# Minibinder design against a DUF3291 domain-containing protein

Target, a DUF3291 domain-containing protein: MPTLPWTTVNAPAPDSRAFVMASRFEVRSFRDVPRFFLRSLAAWKQVKTAPGAYGATLVAQPLKRTFWTLSAWEDKRALYTYAKTEPHRSIMTGLRSTTSGSVFTFWELPASQLPLDWADARRRLAEQEHADATGERGPSGTGPGTA

Starting binder, 74 residues: DDDDDEDAIIFVAIIFRIAFLQFVDYIERNGDDDDDDDDEDFLKRARSSPKGRRYLEFIELSMELLMRLIRRLR

Folding the sequences together gives this model.
Amino acid sequence: MPTLPWTTVNAPAPDSRAFVMASRFEVRSFRDVPRFFLRSLAAWKQVKTAPGAYGATLVAQPLKRTFWTLSAWEDKRALYTYAKTEPHRSIMTGLRSTTSGSVFTFWELPASQLPLDWADARRRLAEQEHADATGERGPSGTGPGTA
Amino acid sequence: DDDDDEDAIIFVAIIFRIAFLQFVDYIERNGDDDDDDDDEDFLKRARSSPKGRRYLEFIELSMELLMRLIRRLR
Repeated sequence: MPTLPWTTVNAPAPDSRAFVMASRFEVRSFRDVPRFFLRSLAAWKQVKTAPGAYGATLVAQPLKRTFWTLSAWEDKRALYTYAKTEPHRSIMTGLRSTTSGSVFTFWELPASQLPLDWADARRRLAEQEHADATGERGPSGTGPGTA
Repeated sequence: DDDDDEDAIIFVAIIFRIAFLQFVDYIERNGDDDDDDDDEDFLKRARSSPKGRRYLEFIELSMELLMRLIRRLR
């Protein structure tokens, strides 16, 4: 399972808090998987220079047409600025037609607990998916790439 | 230098995309239309033949190589 392991972009100060986003994307067709993956690498590269980014990781499951992301930021503004900055803005717009489903969830924690654990992130994404299906819309609603 | 790494990424990305699309064509040509259209059956079909398994190995190696190259980029 191809994985970009957690990459620290900026080491946070010891007492800092982190704002975190986890996401899962499902691609509609196997034929769109290569393009989705390659564009997701470009978005990951952008994180490396994004102001306020603490770190990120990406997991690809191409044979399940599924992609997982996890990123940590100094605050919500840093994440949303990244999401609205090129190339991420254009990447998400261009990939929207290839995406059959997506789930986003957000939380905060002390930055000393980075890097994040995928087991916890996957659990939170599953809880958010269930909440979305039942019509409950908690603080983990629409992600920054759906603007 | 980052420019050289970017050129390598582009080259491997092209090869990966071609190989992945050839793999999809191979599985769809050798798939039976009586399948449920379940994408989980796609994975099972890919693993059921030696040629399908060879495609999978190449695709996974290509993706891992791309990920290593993009990590070095700075």

The structures described here, like every stated effect on binding, came from a structure prediction model and not from a laboratory test.

## 1. Asp39Ile

The first mutation, Asp39Ile, was made in the starting binder and was predicted to impair binding. Residue 39 sits in the loop between the binder's first and second helices. As Asp, it formed a salt bridge with the target's Arg65. Ile39 lay against the target's Phe30, Lys64 and Arg65 instead, so it touched more residues but had no charge to offer. The likely reason for the loss is that an oily side chain is a poor partner for the positively charged Lys64 and Arg65. Small shifts elsewhere, including lost contacts from Ile70 and Arg71 of the binder, may also have played a part. Asp39 stayed in the template.

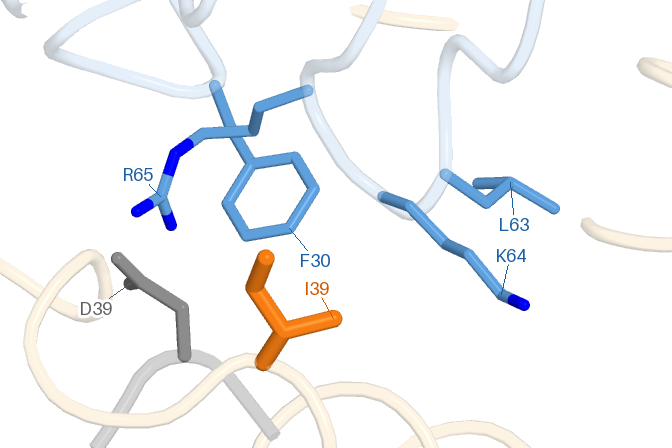
Close-up of Asp39Ile, with the old side chain in gray, the new one in orange and the target's Phe30, Leu63, Lys64 and Arg65 in blue. Throughout, dashed lines are the polar contacts of just the one model drawn; a bond that most other predictions lack is treated as absent in the text.

## 2. Leu43Ala

Leu43Ala, in the binder's second helix, was favored by the calculation and became part of the template. Leu43 had packed against the target's Leu63, and the much smaller Ala43 still did. Nearby, the binder's Leu66 gained a contact with the target's Phe37. A plausible reading is that the space beside Leu63 suits a small nonpolar side chain better than a bulky one.

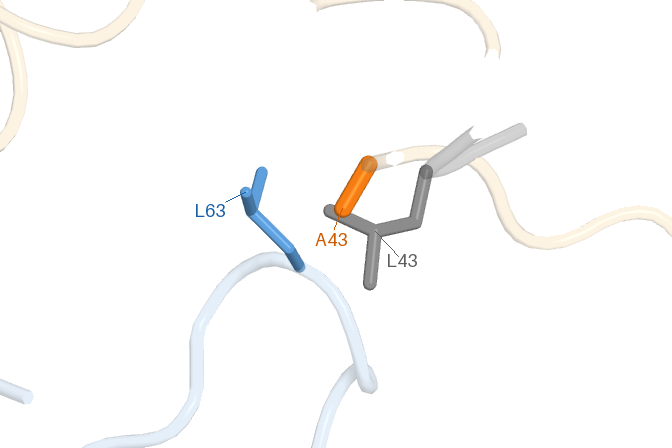
Close-up of Leu43Ala beside the target's Leu63.

## 3. Ala43Tyr

The same position was changed again, this time from the template's Ala to Tyr. Ala43Tyr was disfavored by the calculation. Tyr43 kept the contact with the target's Leu63, so the contact list alone does not separate the two. Size offers a reasonable inference: Tyr is far larger than Ala, and Leu, also larger, had been the weaker choice here in the previous round. The template kept Ala43.

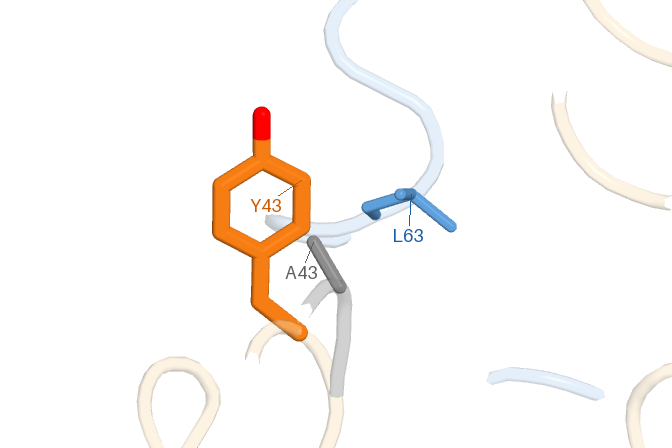
Close-up of Ala43Tyr beside the target's Leu63.

## 4. Arg47Lys

Arg47Lys, also in the second helix, was predicted to leave binding essentially unchanged. Arg47 sat at the fringe of the interface, making only slight contact with the target's Leu63, and Lys47 did the same. Both side chains are long and positively charged, which fits the lack of any clear effect. Arg47 was retained.

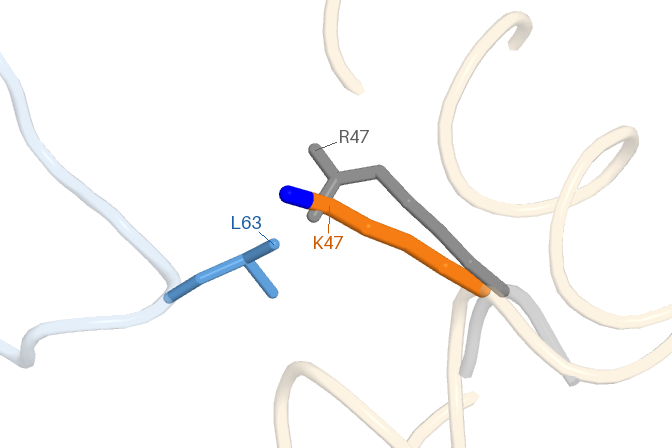
Close-up of Arg47Lys near the target's Leu63.

## 5. Arg74Ser

Arg74Ser altered the last residue of the binder and was predicted to impair binding by a large margin. That is hard to explain from the contacts. Arg74 had only grazed the target's Lys48, and Ser74 did too. Farther away, the binder's Leu66 lost its contact with the target's Phe37, while Asp39 picked up one with Lys64. Whether the lost Leu66 contact caused the drop cannot be told from this round. The template kept Arg74.

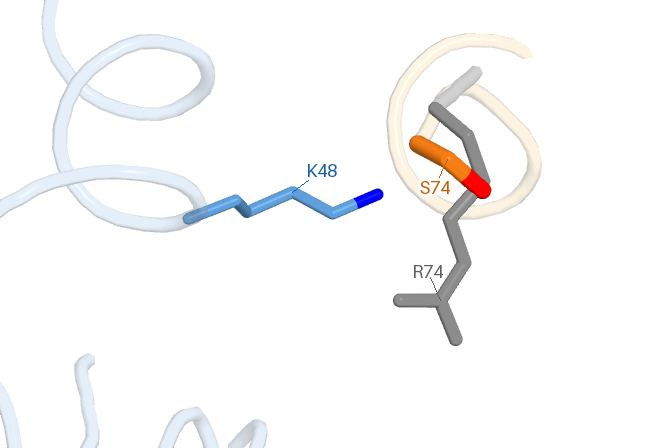
Close-up of Arg74Ser near the target's Lys48.

## 6. Phe20Leu

With Phe20Leu, in the first helix, the calculation turned strongly against the design. Phe20 had packed against three target residues: Val33, Pro34 and Pro62. With Leu20 the model could no longer place the binder on the target with any certainty, so the new contacts cannot be read. Leu is nonpolar like Phe but lacks the flat aromatic ring, and that ring may be what this nonpolar patch needs. Phe20 remained in the template.

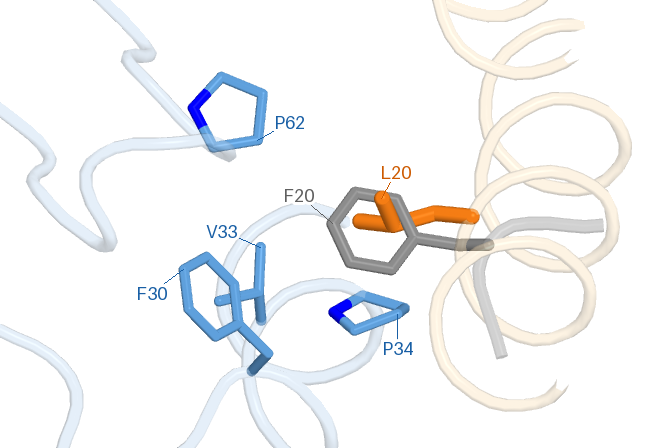
Close-up of Phe20Leu with the target's Phe30, Val33, Pro34 and Pro62.

## 7. Arg71Gly

Arg71Gly, near the end of the third helix, was predicted to impair binding greatly. The side chain of Arg71 had lain against the target's Leu4, Pro5 and Trp44, while its backbone made a hydrogen bond to Lys48. Gly71 kept the backbone bond but, having no side chain, lost all three packing contacts. The binder's Met67 gained a contact with the target's Leu58, which evidently did not compensate. The side chain of Arg71 therefore appears to matter beyond its backbone bond, and it stayed.

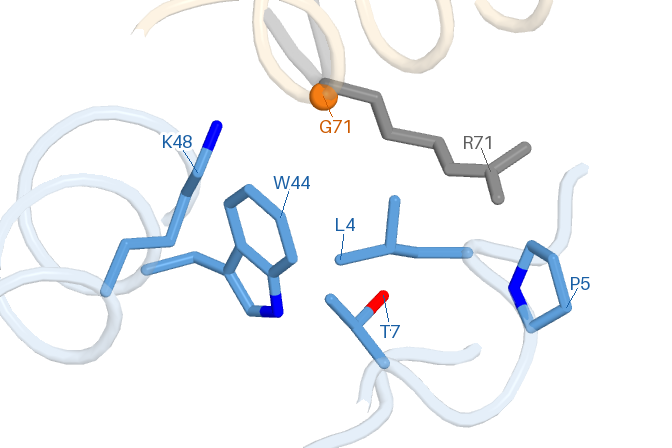
Close-up of Arg71Gly with the target's Leu4, Pro5, Thr7, Trp44 and Lys48.

## 8. Ala13Phe

Ala13Phe placed a large aromatic side chain in the first helix and was strongly disfavored by the calculation. Ala13 had packed against the target's Leu38. Phe13 kept that contact and added Pro34, yet its neighbors suffered: the binder's Phe16 lost Leu38, Ala43 lost Leu63 and Ile70 lost Lys45. Phe is probably too bulky for this spot, displacing more than it adds. The template went on with Ala13.

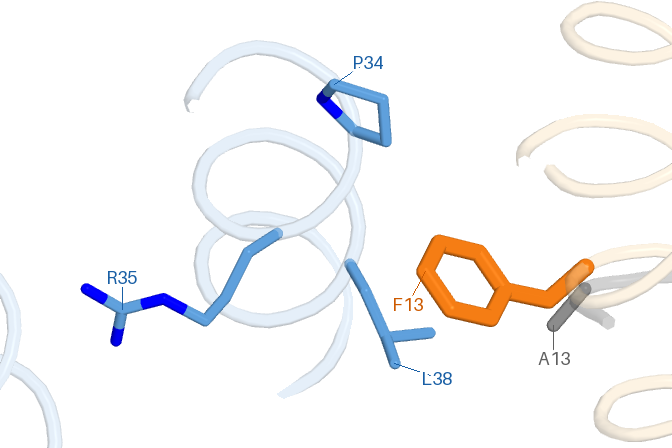
Close-up of Ala13Phe with the target's Pro34, Arg35 and Leu38.

## 9. Leu66Ser

Leu66Ser, in the third helix, was predicted to impair binding by a wide margin. Both the old and new side chains touched the target's Phe37. Contact with Phe37 was thus not enough by itself; Ser is smaller and polar, and so presumably a weaker match for an aromatic, nonpolar neighbor. Leu66 was kept.

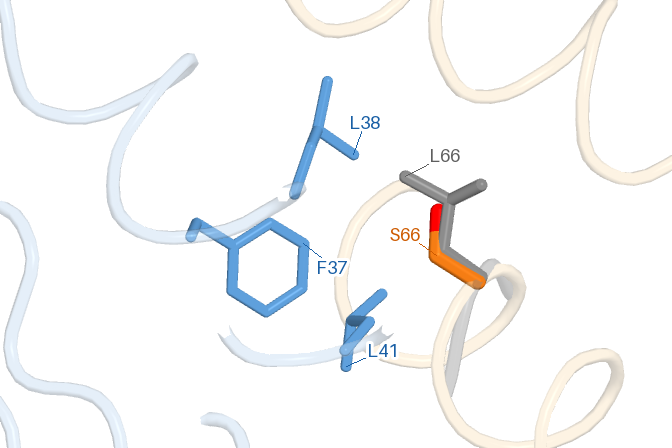
Close-up of Leu66Ser with the target's Phe37, Leu38 and Leu41.

## 10. Glu60Tyr

Glu60Tyr, in the third helix, was predicted to improve binding and was carried forward. Glu60 had made no lasting contact with the target. Tyr60 packed against Pro2, in the loop at the start of the target, and against Pro62. Aromatic rings commonly pair well with proline, so the gain probably reflects new nonpolar contact where a charged side chain had contributed none.

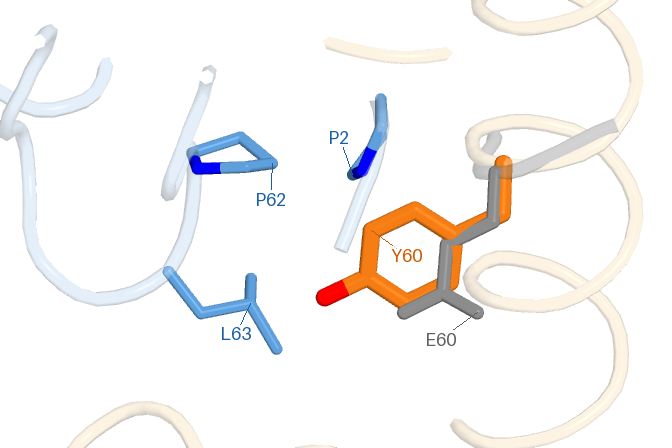
Close-up of Glu60Tyr with the target's Pro2, Pro62 and Leu63.

## 11. Ala13Ser

Position 13 was revisited in the template that now held both Ala43 and Tyr60. Ala13Ser was predicted to make no real difference to binding. Ser13 touched the target's Leu38 just as Ala13 had. The two side chains are close in size, which fits the result, and the added hydroxyl seemed to be tolerated. Ala13 stayed in place.

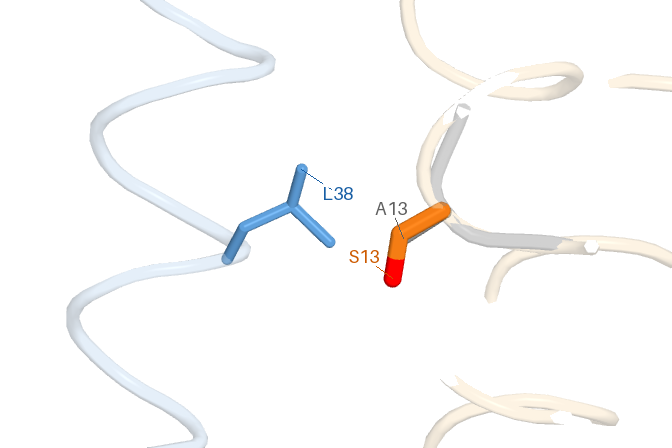
Close-up of Ala13Ser beside the target's Leu38.

## 12. Asp39Thr

Asp39Thr, in the loop between the first two helices, came out level with the template in the calculation. In this template Asp39 no longer held a steady contact with the target, unlike in the starting binder. Thr39 packed against the target's Phe30 and formed a hydrogen bond to Arg65, but these additions brought no predicted gain. Thr, unlike the Ile tried earlier, is polar and can still partner Arg65, which may be why it was tolerated. Asp39 was left as it was.

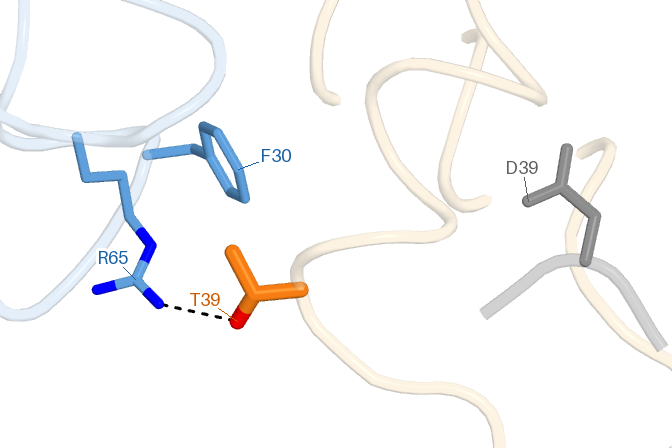
Close-up of Asp39Thr with the target's Phe30 and Arg65, the old binder laid onto the new pose.

## 13. Phe20Met

Phe20Met was predicted to impair binding severely. Phe20 still packed against the target's Val33, Pro34 and Pro62 in the template. Once it became Met, the model gave no dependable placement of the binder, and no new contacts can be described. Met is nonpolar and fairly long but, like Leu, has no aromatic ring. Phe20 was retained.

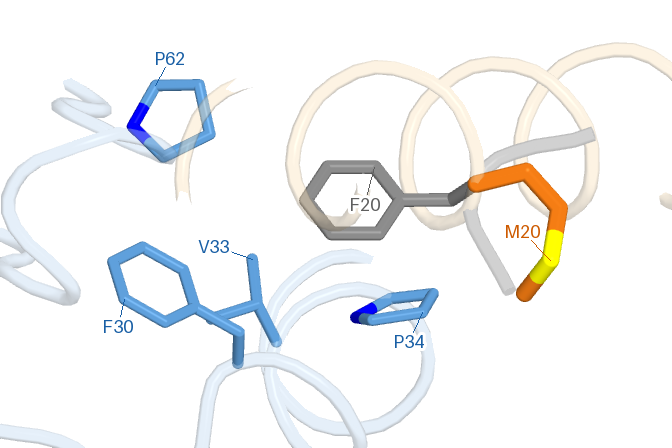
Close-up of Phe20Met with the target's Phe30, Val33, Pro34 and Pro62, the variant laid onto the earlier design's pose.

## 14. Ile70Phe

Ile70Phe, near the end of the third helix, was predicted to bind about as well as the template. Ile70 had packed against the target's Leu4, Trp44 and Lys45. Phe70 kept Lys45, gave up the other two and reached Leu41, while the backbone hydrogen bond to Lys48 survived. Around it, the binder's Leu66 gained the target's Leu38 and Glu64 lost Pro2. Gains and losses seem to have roughly balanced, as both side chains are large and nonpolar. Ile70 remained.

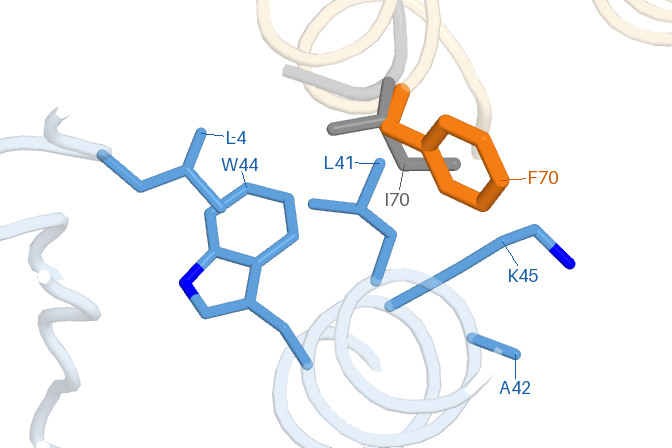
Close-up of Ile70Phe with the target's Leu4, Leu41, Ala42, Trp44 and Lys45.

## 15. Phe42Leu

Phe42Leu, in the second helix, was disfavored by the calculation. Phe42 packed against the target's Phe30 and Leu63, and Leu42 touched the same pair. What changed was the side chain itself: Leu has no aromatic ring to set against Phe30, a likely source of the predicted loss. The template kept Phe42.

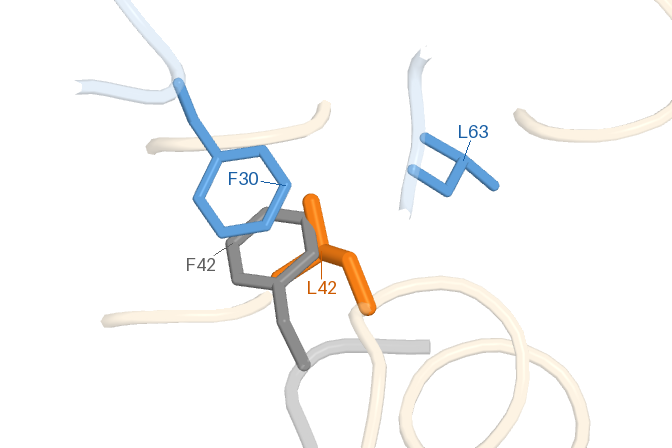
Close-up of Phe42Leu with the target's Phe30 and Leu63.

## 16. Leu66Gln

Leu66Gln was predicted to impair binding by a large margin. Leu66 packed against the target's Phe37; with Gln66 the model had no reliable position for the binder, so its contacts are unknown. Gln is closer to Leu in size than Ser is, but it too is polar, which suggests that polarity is unwelcome here. Leu66 stayed.

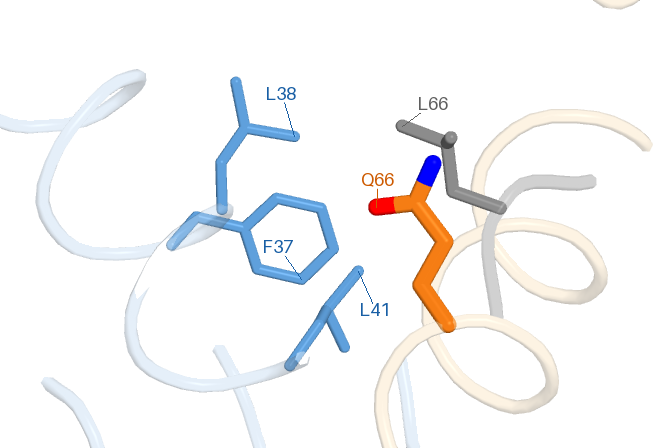
Close-up of Leu66Gln with the target's Phe37, Leu38 and Leu41, the variant laid onto the earlier design's pose.

## 17. Phe20Ile

Phe20Ile was strongly disfavored by the calculation. Phe20's packing against the target's Val33, Pro34 and Pro62 could not be compared with that of Ile20, because the model again failed to settle on a trustworthy complex. Ile, branched and nonpolar, is a third side chain without an aromatic ring to fail here. The template was unchanged.

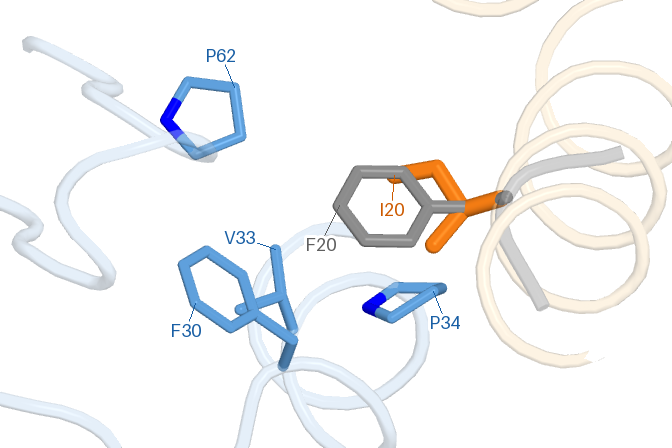
Close-up of Phe20Ile with the target's Phe30, Val33, Pro34 and Pro62.

## The final design

The best design was the starting binder carrying Leu43Ala/Glu60Tyr, and it was predicted to bind far better than the start.

Final binder: DDDDDEDAIIFVAIIFRIAFLQFVDYIERNGDDDDDDDDEDFAKRARSSPKGRRYLEFIYLSMELLMRLIRRLR

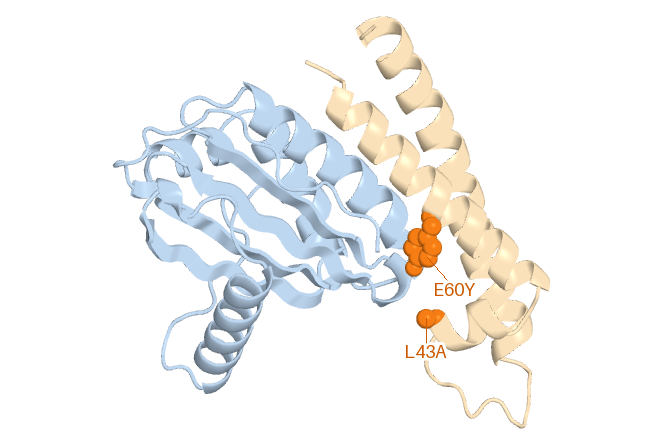
The whole final complex, with the target in pale blue, the binder in pale orange and the side chains that differ from the start as orange spheres.

## What this target wants from a binder

The predictions favor a largely nonpolar interface with aromatic side chains at chosen points. Phe20 faces Val33, Pro34 and Pro62 of the target, and Leu, Met and Ile all failed badly in its place. Phe42, against Phe30 and Leu63, was also preferred to Leu. Tyr60 added useful packing on Pro2 and Pro62.

Bulk is not welcome everywhere. Ala was favored over both Leu and Tyr at position 43, beside Leu63. At position 13, beside Leu38, Ala and Ser were equivalent while Phe was harmful. Position 66, near Phe37, calls for a nonpolar side chain, since Ser and Gln both did poorly. Position 70 accepted either Ile or Phe.

At the end of the third helix, the side chain of Arg71 is worth keeping for its contacts with Leu4, Pro5 and Trp44. Arg74 also looks important, though its contacts do not show why. In the loop, Asp39 and Thr39 were equivalent, while Ile39 was disfavored in the starting binder, so a polar residue near Arg65 seems the safer choice. Arg47 could become Lys without clear effect.

Other contacts, such as the salt bridges from the binder's Asp25 and Glu28 to the target's Arg31, were never varied, so their importance remains open.